User: The target is the bacterial small ribosomal subunit protein uS8.

Target sequence: MHYDLLAKIKNAQSARKESLVTRFSKSDFEVAKILAEAGYVKDVQKRVSGHKSFIEIKLSYRGKQPGLLGFRIISKPSRRLYEGYRNLRPVKQGYGLAVLSTPKGILSNKEARKAKVGGEYLAEVW

Starting minibinder sequence: SVDDAFDTILDMVEKVQDEGPSPEELKVIKERAEELLAQYGGDEAIKSLVSILLSLIDQAESQ

Predicted starting complex, target first:
Amino acid sequence: MHYDLLAKIKNAQSARKESLVTRFSKSDFEVAKILAEAGYVKDVQKRVSGHKSFIEIKLSYRGKQPGLLGFRIISKPSRRLYEGYRNLRPVKQGYGLAVLSTPKGILSNKEARKAKVGGEYLAEVW
Amino acid sequence: SVDDAFDTILDMVEKVQDEGPSPEELKVIKERAEELLAQYGGDEAIKSLVSILLSLIDQAESQ
């Protein structure tokens, strides 16, 4: 689940790890790609062995600070939250981003606005 | 099998990443990882996973 992923990234950065490995899921991979494109992690790769795969995430740091400073889970299994693209607002005054699950895939708030789609508001990161 | 080795190594990676094993546990994990690398290292994902695992162990040991 995406909140396990974000927590794992935060924990690995607190321990100053170079990389993080986790079991493959399509949604986790898409979330991780958004984080890499925005610079919260250095790189994300799917590695395949026969019928098995995993995600390798290379972590980023800005001096002593982790690349991912914080996150907030918005939509939860107990209470799903949806947002229209017109209602998407800047996260942390534009210094962060939101992650949505949309009919066009997992998108950032910026991508969702460009594609004019709303969806399940998964998380905010900064 | 390759699949069983994959699962075993991934479990060990997650243990070192998430649980902070003792020095004794790290030694056992390292020995097992080297055995699996010797047996299954022709597989690129196995090779990559073992490389990551050994790096994590080195980092944990150098504190």

Expert: All structures and binding effects discussed here are predicted by computation, not measured in a laboratory.

User: Does L10F undermine what the starting design already does well against the target?

Expert: No, it is predicted to build on it, and L10F is carried forward. In the binder's first helix, Leu10 rests only against target Arg23. Phe10 keeps that contact and also reaches target Val21, Thr22 and Phe54, so the larger ring probably covers this patch more fully.

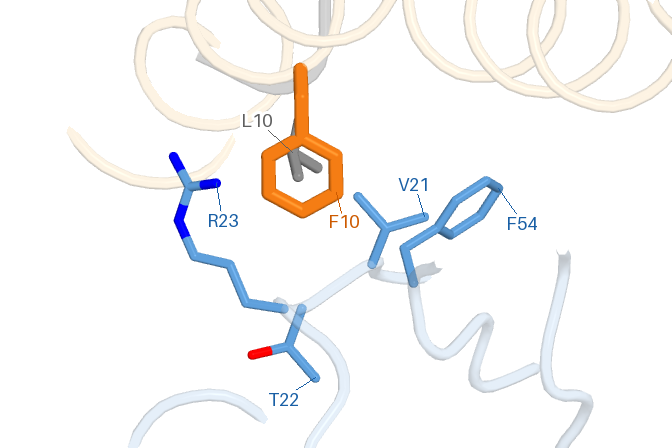
L10F is shown with the old side chain in gray, the new one in orange, and target Val21, Thr22, Arg23 and Phe54 in blue. Here and below, any dashes link polar atoms that lie close in one sampled model; the discussion ignores those that don't recur across predictions.

User: If the best design so far acquires D11W/Q17W, which way does binding move?

Expert: Downward, the predictions suggest. Binder Asp11 forms a salt bridge with target Arg23, whereas Trp11 finds no lasting partner. Binder Trp17 lies against target Ala12, Lys17 and Leu20 but lacks the glutamine's hydrogen bond to the backbone of target Val21. The salt bridges to target Lys8 also disappear. The added bulk apparently fails to repay these polar losses.

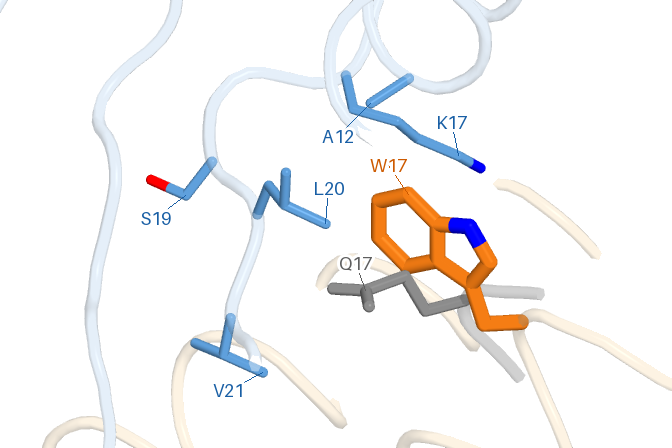
Q17W is shown with target Ala12, Lys17, Ser19, Leu20 and Val21.

User: Is binding to the target enhanced by D3N/E14N?

Expert: No, predicted binding is greatly diminished. Binder Asp3 sits against target Lys52, and binder Glu14 pairs with target Lys8 and Arg23. The variant cannot be placed reliably, so its contacts are unknown, but removing negative charges plausibly weakens attraction to this basic surface.

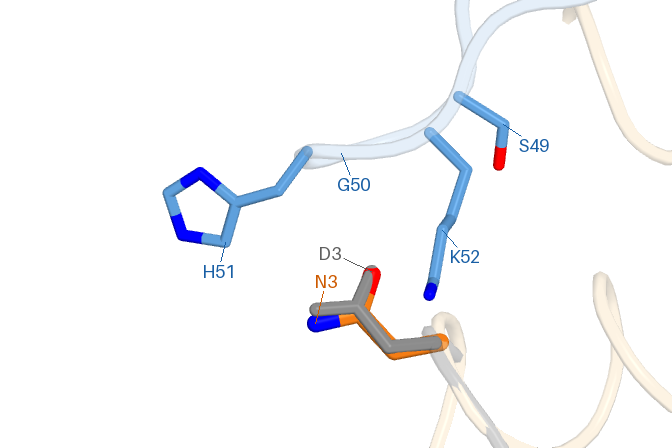
D3N is shown with target Ser49, Gly50, His51 and Lys52.

User: Does F6Y/E14Q undermine the best design so far?

Expert: Yes, it is predicted to. Binder Tyr6 keeps the phenylalanine's contacts with target Ser49, Lys52 and Phe54, and hydrogen-bonds to the backbone of target Ser53. Binder Gln14 trades salt bridges to target Lys8 and Arg23 for a backbone hydrogen bond with target Val21. Either the lost charge or the added hydroxyl could be responsible.

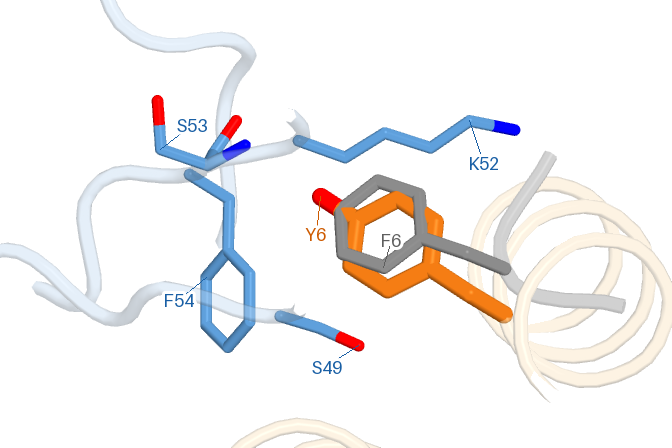
F6Y is shown with target Ser49, Lys52, Ser53 and Phe54.

User: Suppose the best design so far gains F10M/S51E. Where does binding go?

Expert: Probably nowhere; the prediction stays flat, so the pair is not kept. Binder Met10 covers target Val21, Thr22 and Arg23 but misses Phe54, which the ring reaches. In possible compensation, binder Asp3 engages target His51 and binder Asp7 pairs with target Arg23. Binder position 51, in the third helix, has no steady partner either way.

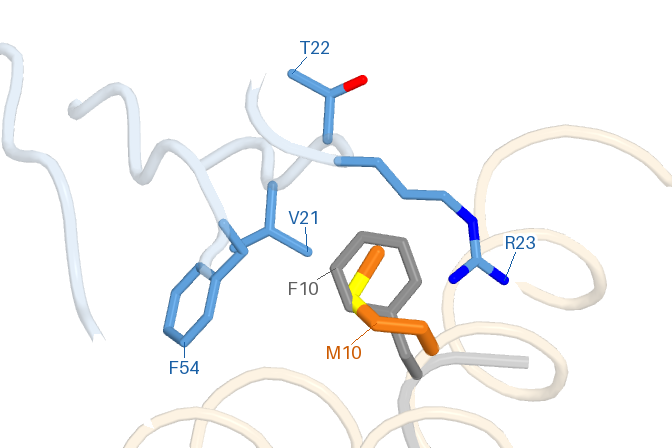
F10M is shown with target Val21, Thr22, Arg23 and Phe54.

User: Does F6Y/V13M/Q17I enhance binding?

Expert: No, computed binding drops sharply, and no dependable bound arrangement emerges. The substitutions alter the ring at binder position 6, enlarge the valine that meets target Val21, and remove the glutamine that hydrogen-bonds to that residue's backbone. Crowding and the missing amide are plausible causes, but their effects cannot be separated.

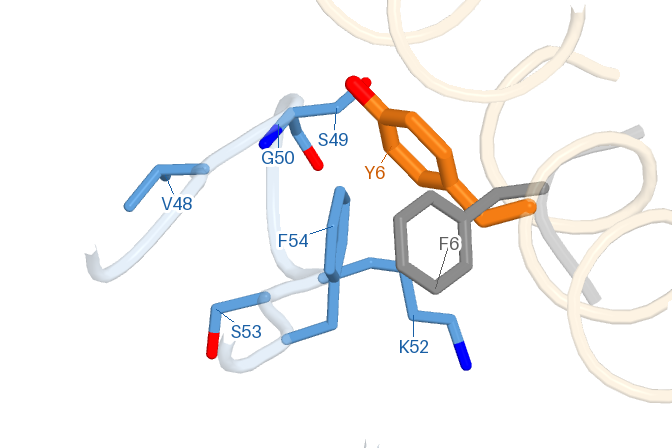
F6Y is overlaid on the earlier design's pose, with target Val48, Ser49, Gly50, Lys52, Ser53 and Phe54.

User: Does F6Y/L49Y/L56S compromise what the best design so far does well?

Expert: Yes, severely, in the prediction, and the variant's position on the target is uncertain. Binder Phe6 and Leu49 both lean on target Phe54, so two tyrosines may crowd that hydrophobic cluster. Binder Leu56 only grazes target Lys17 and Ser19, though its replacement could also contribute.

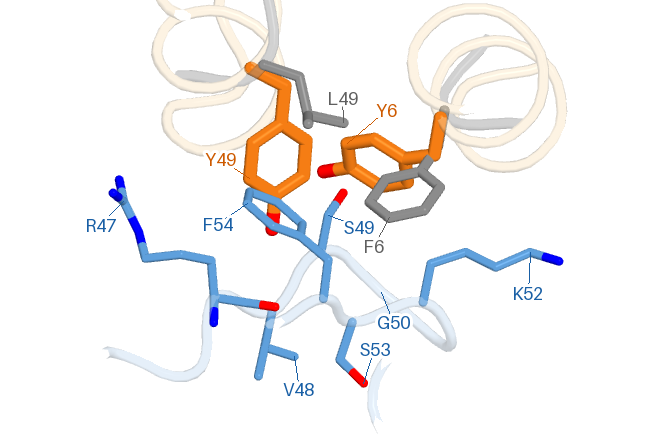
F6Y and L49Y are overlaid on the earlier design's pose, with target Arg47, Ser49, Lys52 and Phe54 among the residues drawn.

User: If V2L/S48R is added, which direction does binding take?

Expert: Upward, according to the predictions, and this becomes the best design so far. In the binder's third helix, Ser48 hydrogen-bonds to target Arg47. Arg48 instead lies along that residue and forms a salt bridge with target Glu56, which may outweigh repulsion from target Arg47 and Lys58. Binder Leu2 only brushes target Ser49 and Gly50. Elsewhere, binder Asp3 gains contact with target His51, while the bridges to target Lys8 are lost.

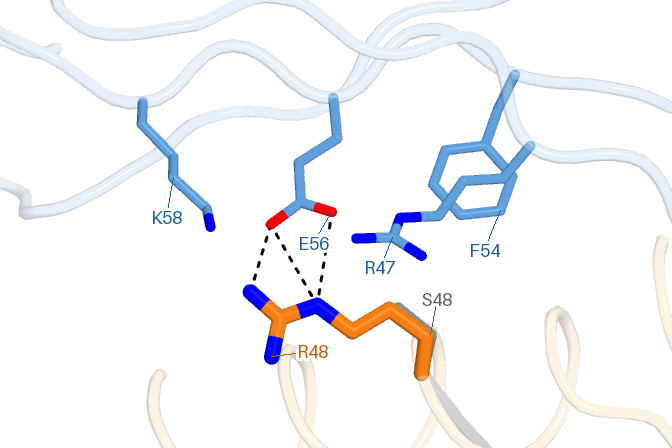
S48R is shown with target Arg47, Phe54, Glu56 and Lys58.

User: Is binding enhanced by K27R?

Expert: No, predicted binding is essentially unaltered, and the lysine stays. This position in the binder's second helix makes no lasting target contact with either residue, and the charge is preserved.

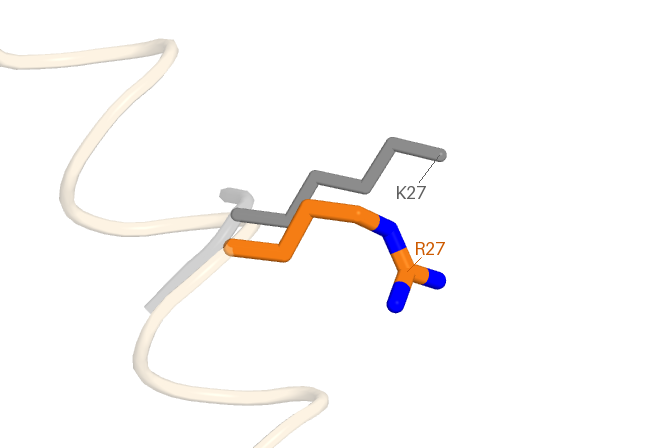
K27R is shown, with no target residue close enough to draw.

User: Does D43T/R48Y undermine the best design so far?

Expert: Yes, it is expected to. Asp43, in a binder loop, hydrogen-bonds to and rests on target Ser49, while Thr43 does neither. Binder Tyr48 lies against target Arg47, Phe54 and Glu56, but offers Glu56 a hydrogen bond in place of a salt bridge. Either loss may matter, and the return of the bridges to target Lys8 does not rescue the design.

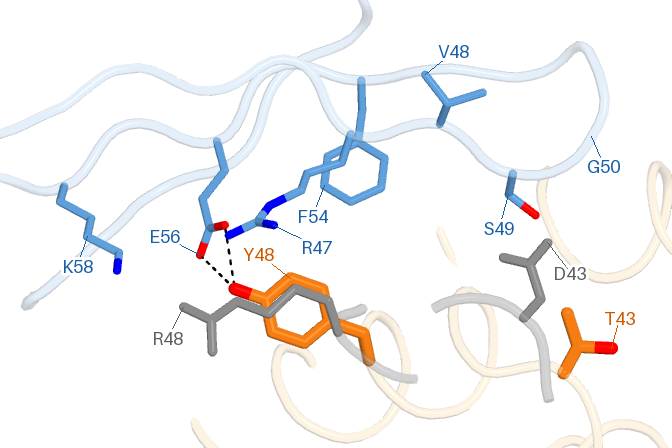
R48Y and D43T are shown with target Arg47, Val48, Ser49, Gly50, Phe54, Glu56 and Lys58.

User: With V50A, which way would binding move?

Expert: Most likely nowhere; computed binding holds level, and the valine is retained. Although binder position 50 belongs to the third helix, neither side chain there steadily engages the target.

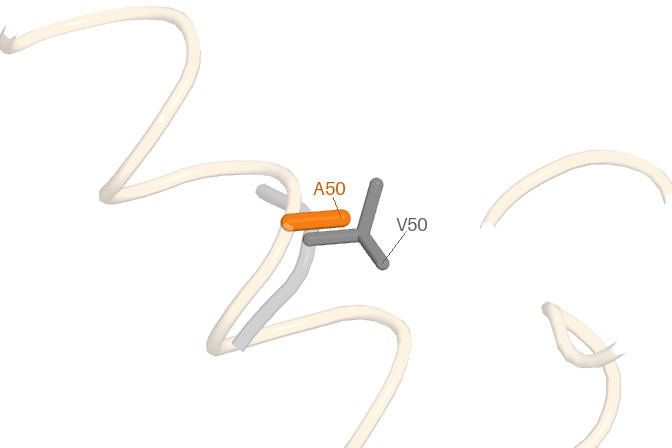
V50A is shown, with no target residue near enough to include.

User: Does the D3L/A45I design improve binding?

Expert: No, modelled binding is far weaker. Binder Leu3 still meets target Lys52 but loses the aspartate's hydrogen bonds to target His51. Binder Ile45 extends beyond target Ser49 to Lys52 and Phe54, while binder Phe6 loses touch with target Ser49 and Ser53. The larger side chain may intrude on the ring's space, though neither substitution is tested alone.

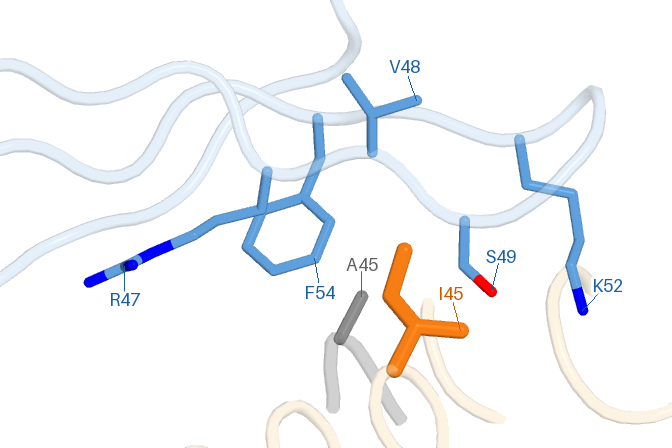
A45I is shown with target Arg47, Val48, Ser49, Lys52 and Phe54.

User: Does E14R/A45R erode the strengths of the best design so far?

Expert: Yes, the predicted loss is large, with no trustworthy placement on the target. Binder Glu14 pairs with target Arg23, so reversing its charge probably brings repulsion. Binder Ala45 sits against target Ser49, where a long, positive side chain may fit poorly.

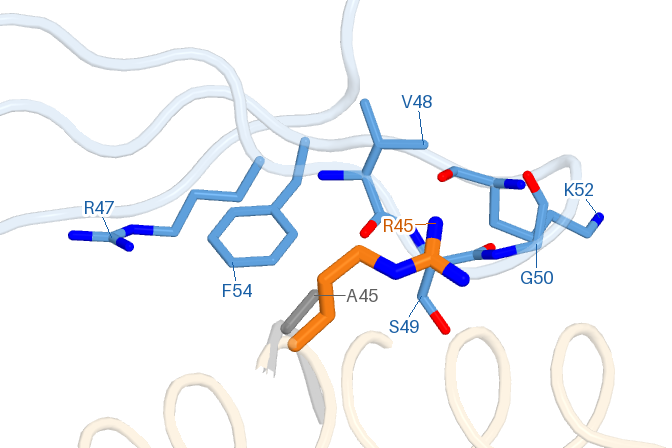
A45R is overlaid on the earlier design's pose, with target Arg47, Val48, Ser49, Gly50, Lys52 and Phe54.

User: If the best design so far takes on F6Q/Q17W, where does binding head?

Expert: Steeply downward, by prediction. Binder Phe6 spans target Ser49, Lys52, Ser53 and Phe54, whereas Gln6 reaches only Lys52. Binder Trp17 keeps contact with target Leu20 but gives up hydrogen bonds to target Lys17 and Val21. The first helix seems to lose its hold toward both ends.

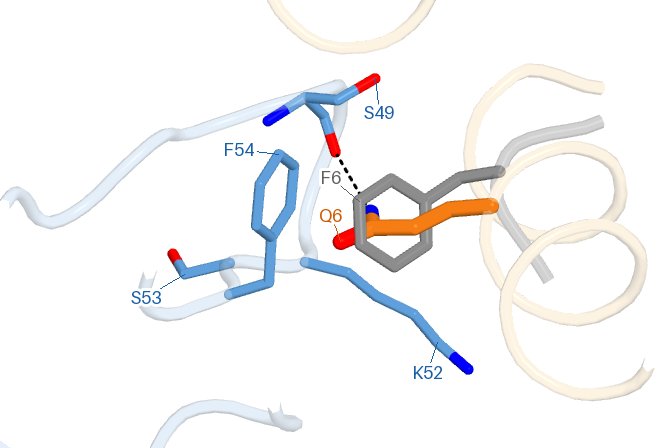
F6Q is shown with target Ser49, Lys52, Ser53 and Phe54.

User: Is binding enhanced by F10M/E24A/L56K?

Expert: Yes, predicted binding is enhanced, and all three are carried forward. Binder Lys56 exchanges the leucine's contact with target Lys17 for a hydrogen bond to the backbone of target Ser19. Binder Met10 again misses target Phe54 while binder Asp7 pairs with target Arg23, and binder position 24 stays out of contact. Since the earlier design containing F10M comes out level, Lys56 is a plausible contributor, but it is not isolated.

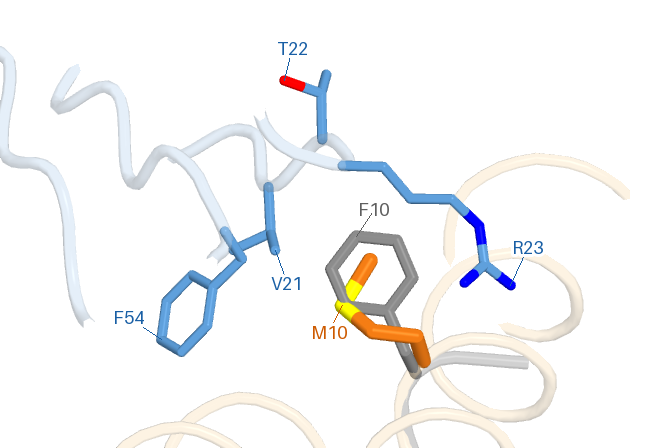
F10M is shown with target Val21, Thr22, Arg23 and Phe54.

User: Does I46F/I52L undermine what this design does well?

Expert: No, it is predicted to build on it and becomes the best design so far. Binder Leu52 meets target Val21 and Glu56 as the isoleucine does, and binder position 46 still only skims target Ser49. Binder Lys56 adds a hydrogen bond to target Ser19, while binder Gln17 leaves target Leu20. These small shifts do not clearly explain the gain.

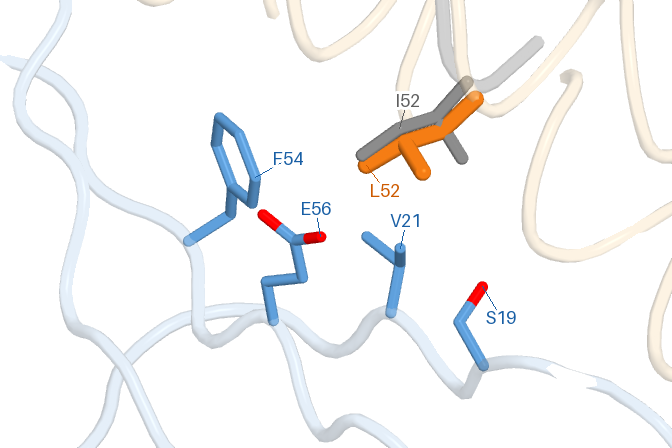
I52L is shown with target Ser19, Val21, Phe54 and Glu56.

User: Suppose D11L/F46D/R48K is introduced. Which way does binding move?

Expert: Far downward in the prediction, and the binder shifts on the target. Its Leu11 and Lys48 lose the salt bridges to target Arg23 and Glu56, respectively. Binder Asp46 hydrogen-bonds to target Ser49, but binder Asp43 lets go of that residue. Keeping a positive charge at position 48 does not preserve its contacts in this combination.

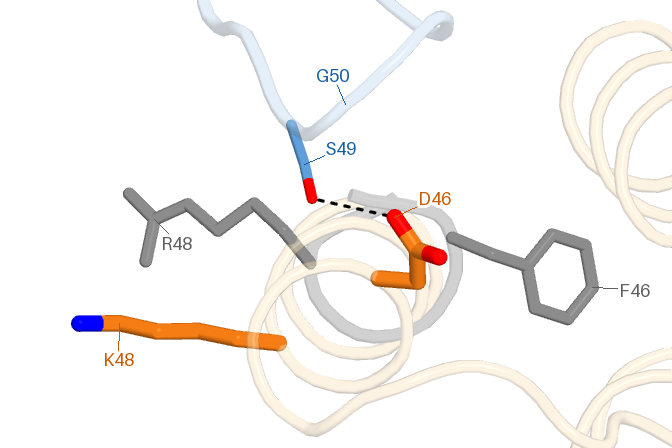
R48K and F46D are shown with target Ser49 and Gly50, the old binder overlaid on the new pose.

User: Does D3N/D7I/F46V strengthen binding?

Expert: No, expected binding is much diminished. Binder Asn3 lacks the aspartate's hydrogen bonds to target His51. Binder Ile7 touches target Lys52 but cannot replace the salt bridges to it and to target Arg23. Binder position 46 remains marginal at the interface, so the lost acids are the likelier cause.

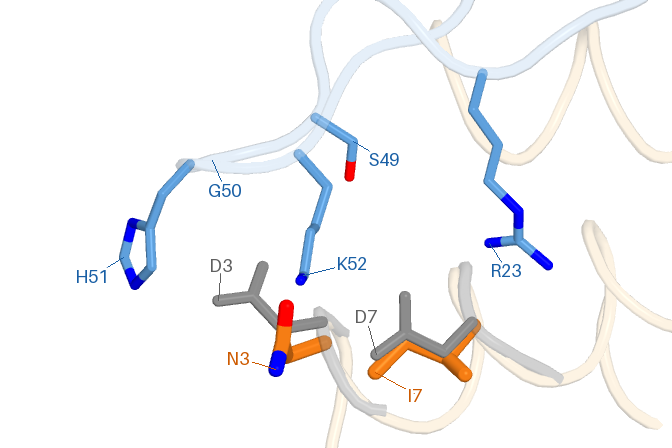
D3N and D7I are shown with target Arg23, Ser49, Gly50, His51 and Lys52.

User: Does D11E/K47A undermine the best design so far?

Expert: No, it is predicted to keep pace, though it is not adopted. Binder Glu11 only grazes target Arg23, and binder Asp7 also loses its bridge there. Binder position 47 has no steady contact before or after. Negative charge near target Arg23 may matter more than any exact pairing.

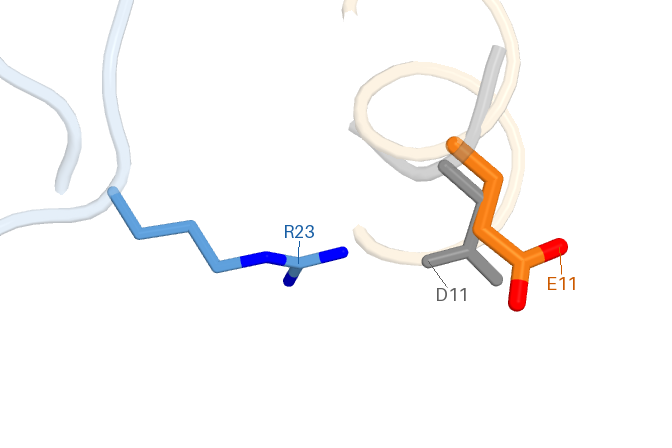
D11E is shown with target Arg23.

User: Which design is best overall?

Expert: It is the one carrying V2L/L10M/E24A/I46F/S48R/I52L/L56K, which has a confidently modelled interface and is predicted to bind far better than the start.

Final sequence: SLDDAFDTIMDMVEKVQDEGPSPAELKVIKERAEELLAQYGGDEAFKRLVSLLLSKIDQAESQ

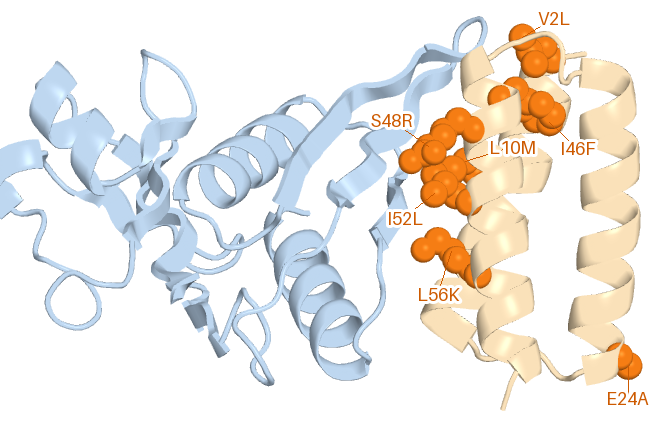
The whole final complex is shown with the target in pale blue, the binder in pale orange, and side chains that differ from the start as orange spheres.

User: What does this target want from a binder?

Expert: The predictions favor a hydrophobic center, supplied by the binder's first and third helices, against the target strands bearing Val21 and Phe54. On the binder, that means phenylalanine at 6, methionine or phenylalanine at 10, aliphatic Val13, Leu49 and Leu52, and a small alanine at 45.

Around that center, they favor acids at binder positions 3, 7, 11 and 14, facing target His51, Lys52 and Arg23. Binder Gln17, Asp43 and Lys56 provide hydrogen bonds to target Val21, Ser49 and Ser19, respectively, and binder Arg48 reaches target Glu56. Bridges to target Lys8 appear dispensable, and the substitutions tried at binder positions 27, 47, 50 and 51 seem tolerated.

Because most substitutions come in groups, the warnings for individual positions are inferences. The predictions disfavor designs that neutralize or reverse the first helix's interface acids, replace binder Phe6, enlarge binder Ala45, or trade the hydrogen bonding of binder Gln17 for hydrophobic bulk.